Substitutions in a nanobody modelled against an AcrR-family regulator

The target was an AcrR-family DNA-binding transcriptional regulator from Actinomycetes.

Target sequence: MSVRRPHRRHGGRRTQQERRSATQARLLEATAEALADLGWAGLSTTEVSRRAGVSRGAQQHHYPTKMELVAAALEHLLNRLRDEYQQAYAALPDERRNVAGALDLFWEMLRQPPAIALLELALAGRTDETLRGLSADLNERVVAIIKEVFHELFPESLPEEMVDTTIRALFALLVGLSLQNSLDNDAHGHQAAVLAQVKAVANLLIPDDKGAAP

Starting nanobody, numbered sequentially like the target: QVQLQESGGGLVQTGGSLRLSCKASGRTFSKYAIAWSRQAPGKQREFVASIGFGGWLTYYSGSVKGRFTVSRDNAKETVYLQMNDLKPEDSAVYYCAAIDVSTKKGSLSARGYWGRGTQVTVSS

In silico complex, binder last:
């Protein structure tokens, strides 16, 4: 064919917008990594720029301060965790799309850098006044997201009051277990037994086969 | 719309290894969970392994757990299935699928976009 397509695929507003969004995403992901690795005290905008592979000028243009960067990263992390969990759950085989499978997947997620970054923020917010506003409702935002996902996965499985208290109890327990494991890297192997009991209790409330199609 | 292409299949001896690739083209590969399934002649398609779009939420069927490892490289828009200690019963056409989810009226639903498959044959 003597006619070839135009060699343009960029320029204009769309290309610049895509680059800007990608730079923002790299900065927010790098913030999550740095929080998980170094904690709040070790986090700096310089370190985030280095991890993201983004110039200091570009970082300052998008998120001028550590607080602005972290506030944006928090929103990004919550959305990413919800989206990734929903898709990973949907990718499970039919026989694993039940409450036990959901809990196993949630436990796996809690041990990953994005979730650890949220934990670091929550703990730092207890003692750092500059974080107090950001962290004050973090637990409620997380619980609200977990409830939303629960209703999507297991619609009309429990009365709403019971959903709220069950989710708060499970979330508190699993976060506590994650913290305990980080102290000794589960050196004594108790994690599996604890998780098995949590799943057994949850399965009594929401049996795998509620008489519905798989 | 995403299009998937599997590669890396072939003939291998029992106990051997293969690495399958699932490469995507089109939009937004990094937003999909990927599932591997396989189908042997005369059998129903069965789940093998899955991986979330961040690369750290993985799941394996009991028949392959410990022998197969799924991983992904979103920069290359590729998912890998490393298959070790292969057995004759692993012989099948292997498919990857991108899992697209939506929530409507508070309920989660999903659609899979499947590749063409790649043949794996494990000889005795």
């Amino acid at each position: 064919m003597s006619v070839r397509r135009p060699h343009r695929r960029h320029g204009g507003r769309r290309t610049q917008q895509e680059r800007r969004s990608a730079t923002q995403a790299r900065l927010l992901e790098a913030t999550a990594e740095a929080l998980a690795d170094l904690g709040w005290a070790g986090l700096s905008t310089t370190e985030v720029s280095r991890r993201a592979g983004v110039s200091r000028g570009a970082q300052q243009h998008h998120y001028p301060t550590k607080m602005e960067l972290v506030a944006a990263a928090l929103e990004h992390l919550l959305n990413r965790l919800r989206d990734e969990y929903q898709q990973a759950y949907a990718a499970l085989p039919d026989e694993r799309r039940n409450v036990a499978g959901a809990l196993d997947l949630f436990w796996e997620m809690l041990r990953q850098p994005p979730a650890i970054a949220l934990l670091e923020l929550a703990l730092a917010g207890r003692t750092d006044e500059t974080l107090r506003g950001l962290s004050a409702d973090l637990n409620e935002r997380v619980v609200a997201i977990i409830k939303e996902v629960f209703h999507e996965l297991f619609p009309e499985s429990l009365p709403e009051e019971m959903v709220d208290t069950t989710i708060r109890a499970l979330f508190a327990l699993l976060v506590g277990l994650s913290l305990q494991n980080s102290l000794d890297n589960d050196a004594h192997g108790h994690q599996a037994a604890v998780l098995a009991q949590v799943k057994a209790v949850a399965n009594l409330l929401i049996p795998d086969d509620k008489g519905a199609a798989p | 719309q995403v299009q998937l292409q599997e590669s890396g299949g072939g003939l291998v001896q029992t106990g051997g290894s293969l690495r399958l690739s699932c490469k995507a083209s089109g939009r937004t590969f990094s937003k999909y969970a990927i599932a591997w399934s396989r189908q042997a002649p005369g059998k129903q398609r069965e789940f093998v392994a899955s991986i979330g779009f961040g690369g750290w939420l993985t799941y394996y069927s009991g028949s392959v757990k410990g022998r197969f490892t799924v991983s992904r490289d979103n920069a290359k828009e590729t998912v890998y299935l490393q298959m070790n200690d292969l057995k004759p019963e692993d012989s099948a056409v292997y498919y990857c699928a991108a899992i697209d989810v939506s929530t409507k009226k508070g309920s989660l639903s999903a659609r899979g976009y499947w590749g063409r498959g790649t043949q794996v044959t494990v000889s005795s």

All structures and effects on binding described here were computed, and none has been tested by experiment.

1. The first mutant carried Y32L in CDR1, where the tyrosine only grazed target Q87. Introducing Y32L decreased the predicted affinity. Leucine grazed the same residue, so the contacts did not explain the loss, although the ring may have helped support the binder's own loop.

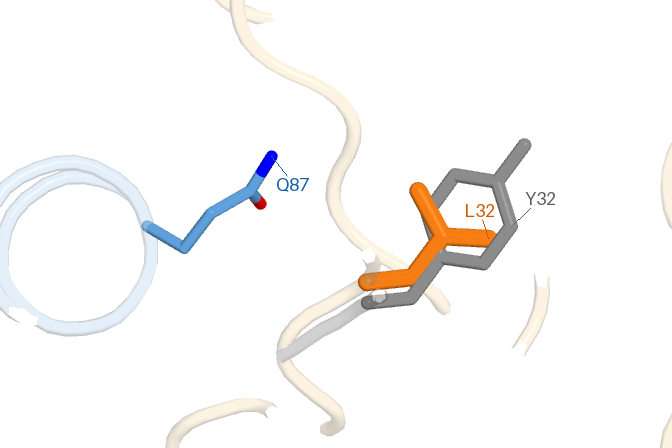
Y32L beside target Q87, with the old side chain in gray, the new one in orange and target residues in blue. Dashes in these pictures mark polar contacts in a single prediction; the text goes by what most predictions agree on, which may be fewer bonds.

2. A33K lengthened a CDR1 residue that lay against target Q87 and formed a backbone hydrogen bond with it. In this mutant, the binder's modelled hold on the target was far weaker. No reliable binding arrangement emerged, suggesting that a long, charged side chain could not fit where the methyl group had sat.

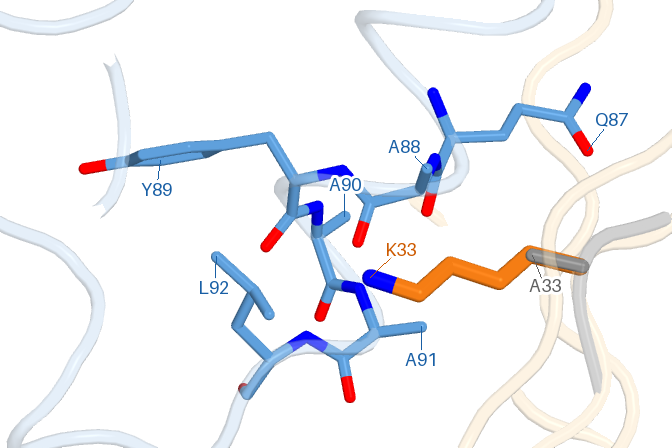
A33K, laid onto the earlier design's pose, with target residues Q87 to L92.

3. A33S added only a hydroxyl to the same alanine against target Q87. For A33S, the model expected binding to fall sharply. Serine kept both the packing and the backbone hydrogen bond, leaving no visible cause. The position may have tolerated nothing larger or more polar than alanine.

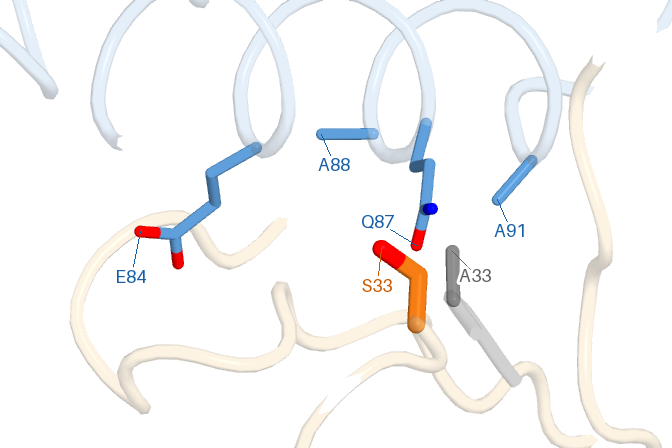
A33S with target E84, Q87, A88 and A91.

4. This mutant combined K31Q in CDR1 with G106A and S107R in CDR3. K31 had a backbone hydrogen bond to target Q87, while G106 brushed target H151 and E152, and S107 brushed only E152. Modelled in complex, the mutant was probably a weaker binder. Q31 and A106 kept the old contacts, R107 met target P155 and formed a salt bridge with E156, and binder L57 gained contacts with target E84 and Y85. These gains did not account for the apparent decline, and no single substitution could be blamed.

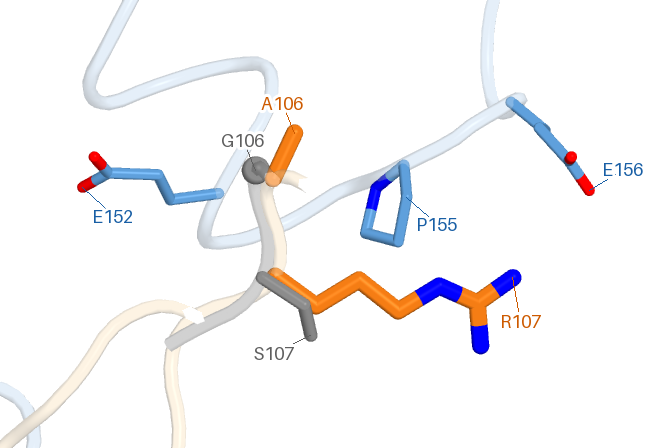
S107R and G106A with target E152, P155 and E156.

5. L57N altered a CDR2 leucine nestled among the target's helical residues E84, A88, L105, E108 and M109. Introducing L57N greatly decreased the predicted affinity. The mutant could not be placed on the target with confidence. A shorter, polar amide was presumably a poor partner for the nonpolar surfaces of A88, L105 and M109.

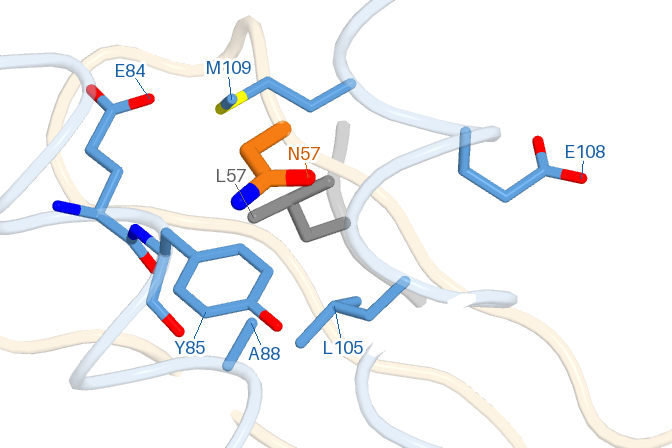
L57N with target E84, Y85, A88, L105, E108 and M109.

6. L57Y put an aromatic ring into the same cluster of target residues. The computed hold on the target was much weaker. Tyrosine still touched target A88, L105 and E108 but lost E84 and M109, while binder V101 gained target Q86. The site seemed to require the shape of leucine, which a larger, flat ring could not reproduce.

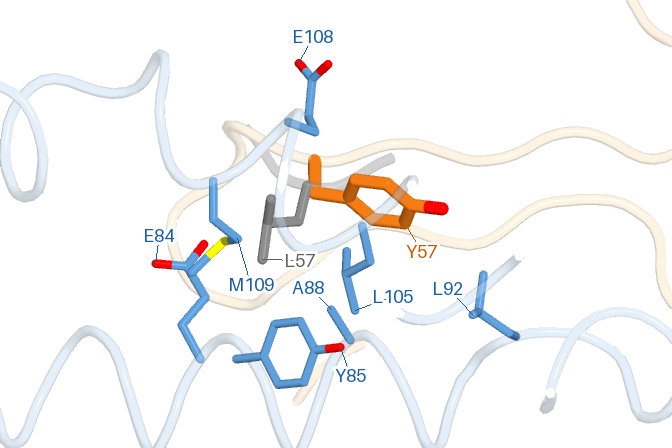
L57Y with target E84, A88, L105, E108 and M109.

7. Y32R, F53V and S107G were made together. Y32 and S107 had only skimmed target Q87 and E152, respectively, whereas F53 in CDR2 rested on target D83, E84 and Q87. The model expected binding to fall. R32 and G107 remained marginal, and V53 retained only Q87. The reduced packing may have contributed, but its effect could not be separated from those of the other substitutions.

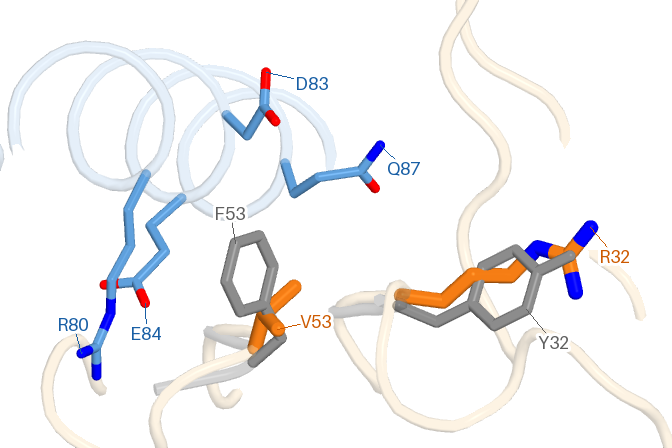
F53V and Y32R with target R80, D83, E84 and Q87.

8. A110S changed a CDR3 alanine that scarcely reached target A90. The modelled mutant appeared to be a stronger binder and became the running best. S110 made no lasting contact with the target, but binder L57 gained target Y85, and CDR3 now lay differently, with binder L108 beside target A91 and D94. The benefit was probably indirect, perhaps arising from the conformation of the loop.

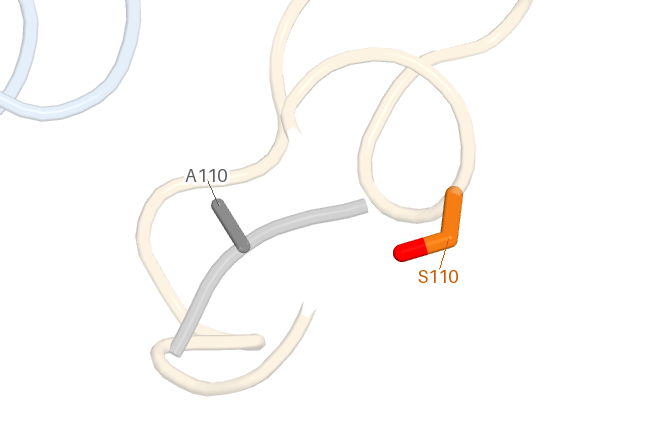
A110S, with the old binder laid onto the new pose and no target residue close enough to be drawn.

9. K31T, F53K and S107Y were added to the A110S design. Here K31 had its backbone hydrogen bond to target Q87, F53 covered target R80, D83, E84 and Q87, and S107 lay at the fringe of target D94 and R97. Introducing the three substitutions greatly decreased the predicted affinity. T31 kept its bond, K53 retained Q87 and formed a salt bridge with D83, and Y107 leaned on R97. However, binder G106, L108 and R111 lost interactions with target R97, A91 and A90, respectively. The new ion pair apparently could not offset the combined losses.

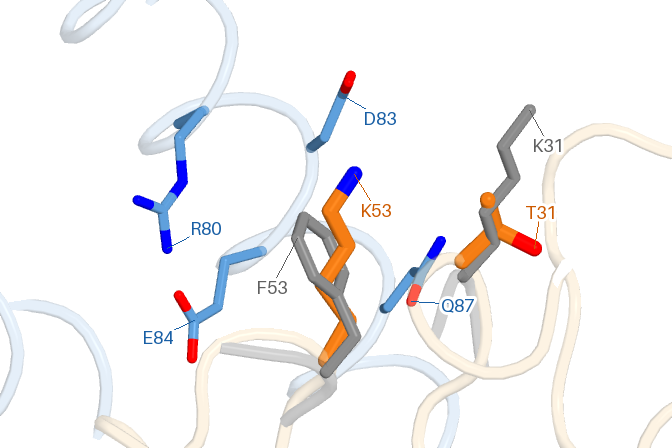
F53K and K31T with target R80, D83, E84 and Q87.

10. L57H replaced the leucine that now touched target E84, Y85, A88, L105, E108 and M109. In this mutant, the predicted hold was far weaker. Histidine kept only E84, A88 and M109, and binder G55 and W56 lost their backbone hydrogen bonds to target E84. Like asparagine and tyrosine, it probably lacked the aliphatic shape that seated CDR2.

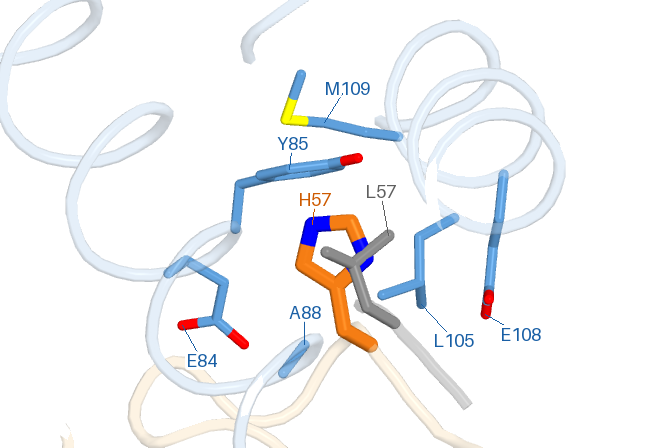
L57H with target E84, Y85, A88, L105, E108 and M109.

11. S50V changed a CDR2 serine that sat against target A91 and hydrogen-bonded to its backbone. For S50V, the model expected a steep fall in binding. Valine hardly touched A91, and binder Y59 and I99 lost their packing on target P93 and A90, respectively. The branched, nonpolar side chain likely fitted this close approach poorly and unsettled its neighbours.

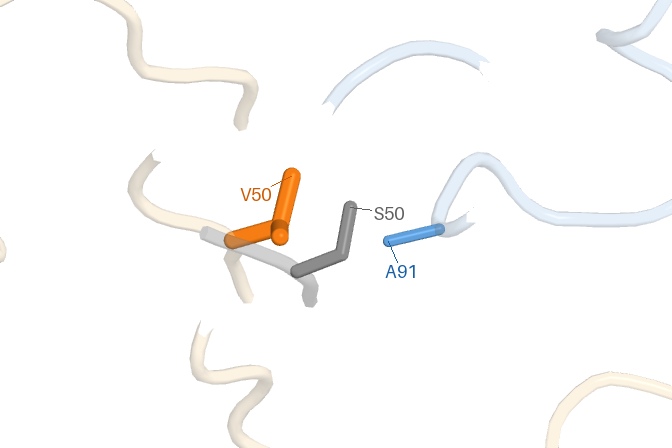
S50V beside target A91.

12. I99K placed a charge at a CDR3 position that rested on target A90 and A91. In the modelled complex, the mutant looked a much weaker binder. K99 kept A91 but lost A90 and came near the positive charge of target R97. Binder L108 traded target A91 for L153, and binder S50 and G106 lost hydrogen bonds. Poorer nonpolar packing and charge repulsion were both plausible causes.

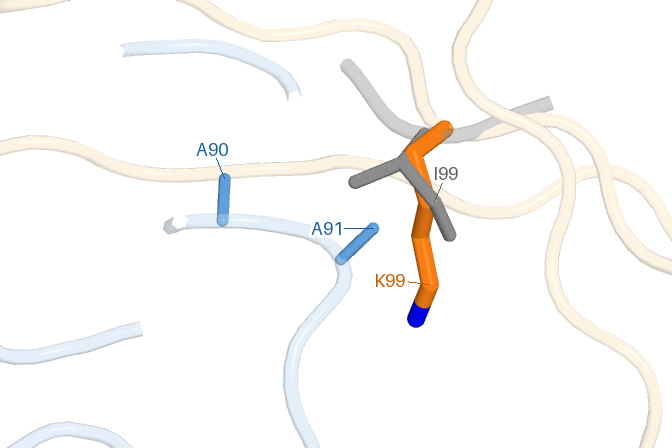
I99K with target A90 and A91.

13. L108T shortened a CDR3 leucine that touched target A91 and had a backbone hydrogen bond to D94. Introducing L108T decreased the predicted affinity. Threonine kept that bond and added others to target D94 and the backbone of L92, but it gave up A91. Binder A33 and S50 also lost their hydrogen bonds to target Q87 and A91. The new polar contacts, which must compete with water, apparently did not repay these losses.

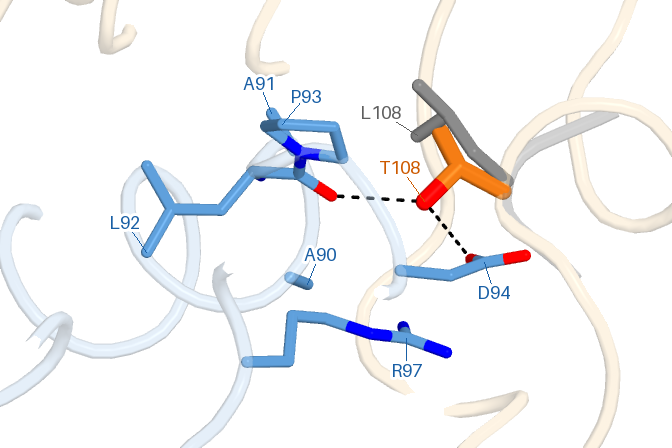
L108T with target A91, L92, P93 and D94.

14. G54F gave a side chain to a CDR2 glycine whose only interaction was a backbone hydrogen bond to target E84. The binder's modelled hold was stronger, and this mutant became the running best. F54 preserved the bond and packed against target R80 and E84, while binder F53 exchanged its packing on E84 for a backbone hydrogen bond. The ring probably benefited from covering the hydrocarbon stems of these long, charged side chains.

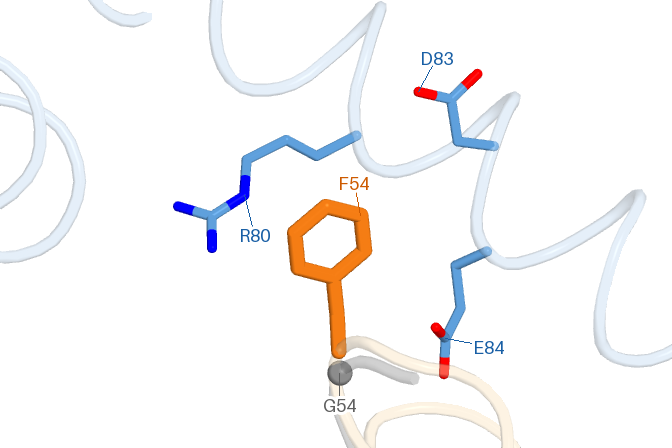
G54F with target R80, D83 and E84.

15. F53P, K104P and S107V were added to the design carrying A110S and G54F. F53 had backbone hydrogen bonds to target E84 and Q87, K104 in CDR3 formed a salt bridge with target E152, and S107 lightly touched target D94 and R97. The model expected binding to rise, and the mutant became the running best. The binder shifted on the target: P53 lay against target E84 and Q87, V107 met P155, and P104 had no persistent contact. Binder L57, T103 and L108 gained packing on target L105, E152 and Y89, respectively, while binder S50, G55 and G106 lost hydrogen bonds. Better packing, perhaps with loops stiffened by proline, may have outweighed the lost polar interactions, although no substitution could be credited alone.

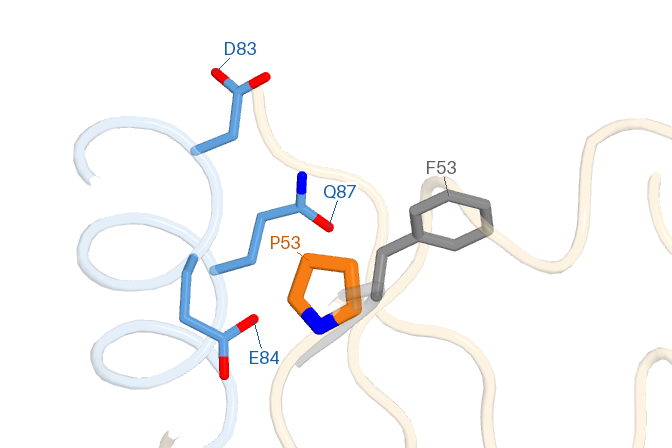
F53P with target D83, E84 and Q87.

16. W56Y reduced a CDR2 ring that spanned target R80, L81, E84, Q112 and P114, at a position with a backbone hydrogen bond to E84. Modelled with the target, the mutant seemed to bind about as well as the running best and was not retained. Tyrosine lost R80 and L81 but kept the rest, suggesting that the smaller ring covered the more important part of this surface.

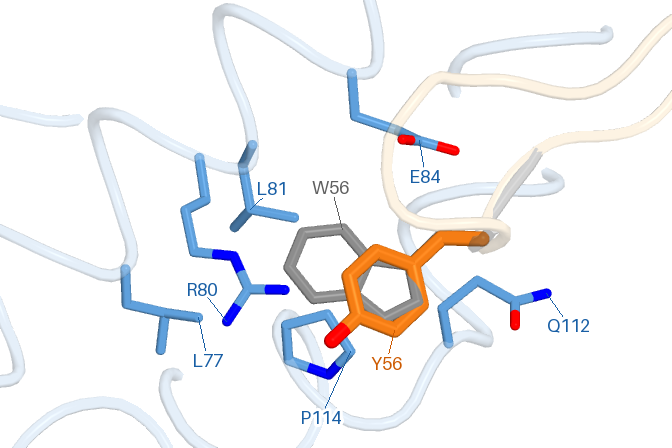
W56Y with target R80, L81, E84, Q112 and P114.

17. S50G removed the serine side chain, which still touched target A91 but no longer hydrogen-bonded to it. Introducing S50G greatly decreased the predicted affinity. Glycine made no stable contact, although binder G55 regained its backbone hydrogen bond to target E84. Together with S50V, this suggested that the close fit of serine mattered, beyond any hydrogen bond to A91.

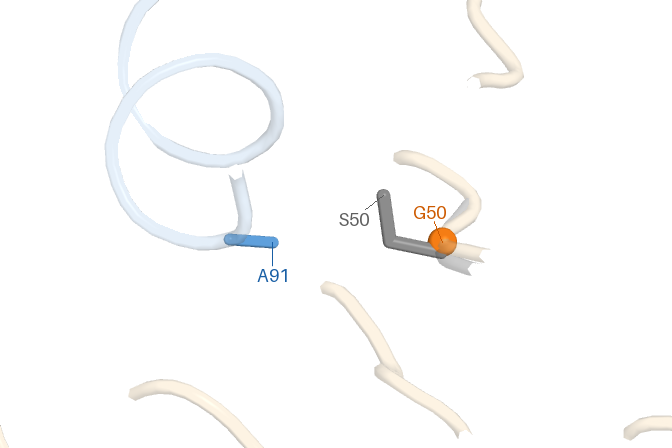
S50G beside target A91.

18. S110K lengthened the CDR3 serine, which now just reached target A90. The predicted hold was essentially unchanged, and the running best was kept. Lysine packed on A90 and hydrogen-bonded to its backbone but also approached target R97, so repulsion may have cancelled the gain.

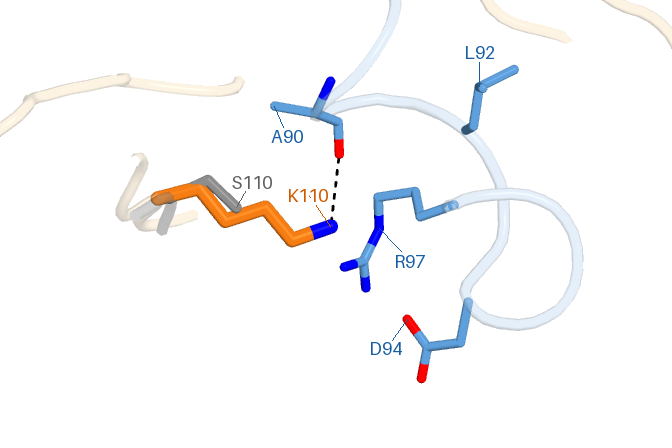
S110K with target A90, L92, D94 and R97.

The best design overall was mutant 15, which carried F53P, G54F, K104P, S107V and A110S. It was predicted to bind far better than the starting nanobody, through a confidently modelled interface.

Final sequence: QVQLQESGGGLVQTGGSLRLSCKASGRTFSKYAIAWSRQAPGKQREFVASIGPFGWLTYYSGSVKGRFTVSRDNAKETVYLQMNDLKPEDSAVYYCAAIDVSTPKGVLSSRGYWGRGTQVTVSS

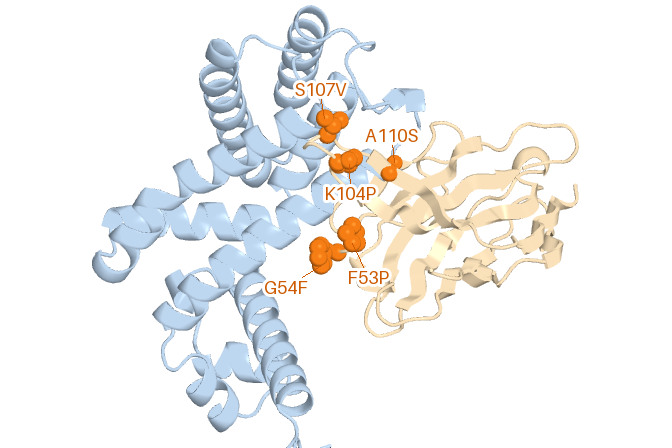
The final complex, with the target in pale blue, the binder in pale orange and the side chains that differ from the start as orange spheres.

The predictions favored a binder that fitted closely along the target helix running from R80 to A91. The most demanding binder positions were L57, an aliphatic anchor among target Y85, A88, L105 and M109; A33, a methyl group against target Q87; S50, a small side chain against target A91; and I99, a nonpolar cover for target A90 and A91. Phenylalanine at binder position 54 suited target R80 and E84, and either tryptophan or tyrosine served at 56. Leucine was preferred to threonine at 108, where it finally met target Y89, E152 and L153. Backbone hydrogen bonds to target E84, Q87, E108 and E152 accompanied this packing, as did binder F47 and Y59 against target P93. Serine or lysine served at binder position 110, while P53, P104 and V107 were supported only as a set.

The models argued against enlarging A33, putting polar or aromatic residues at 57, replacing S50 with glycine or valine, exchanging Y32 for leucine, and placing a positive charge at 99 near target R97. Added salt bridges and hydrogen bonds did not by themselves ensure better predicted binding, which more often followed from preserving and extending close packing.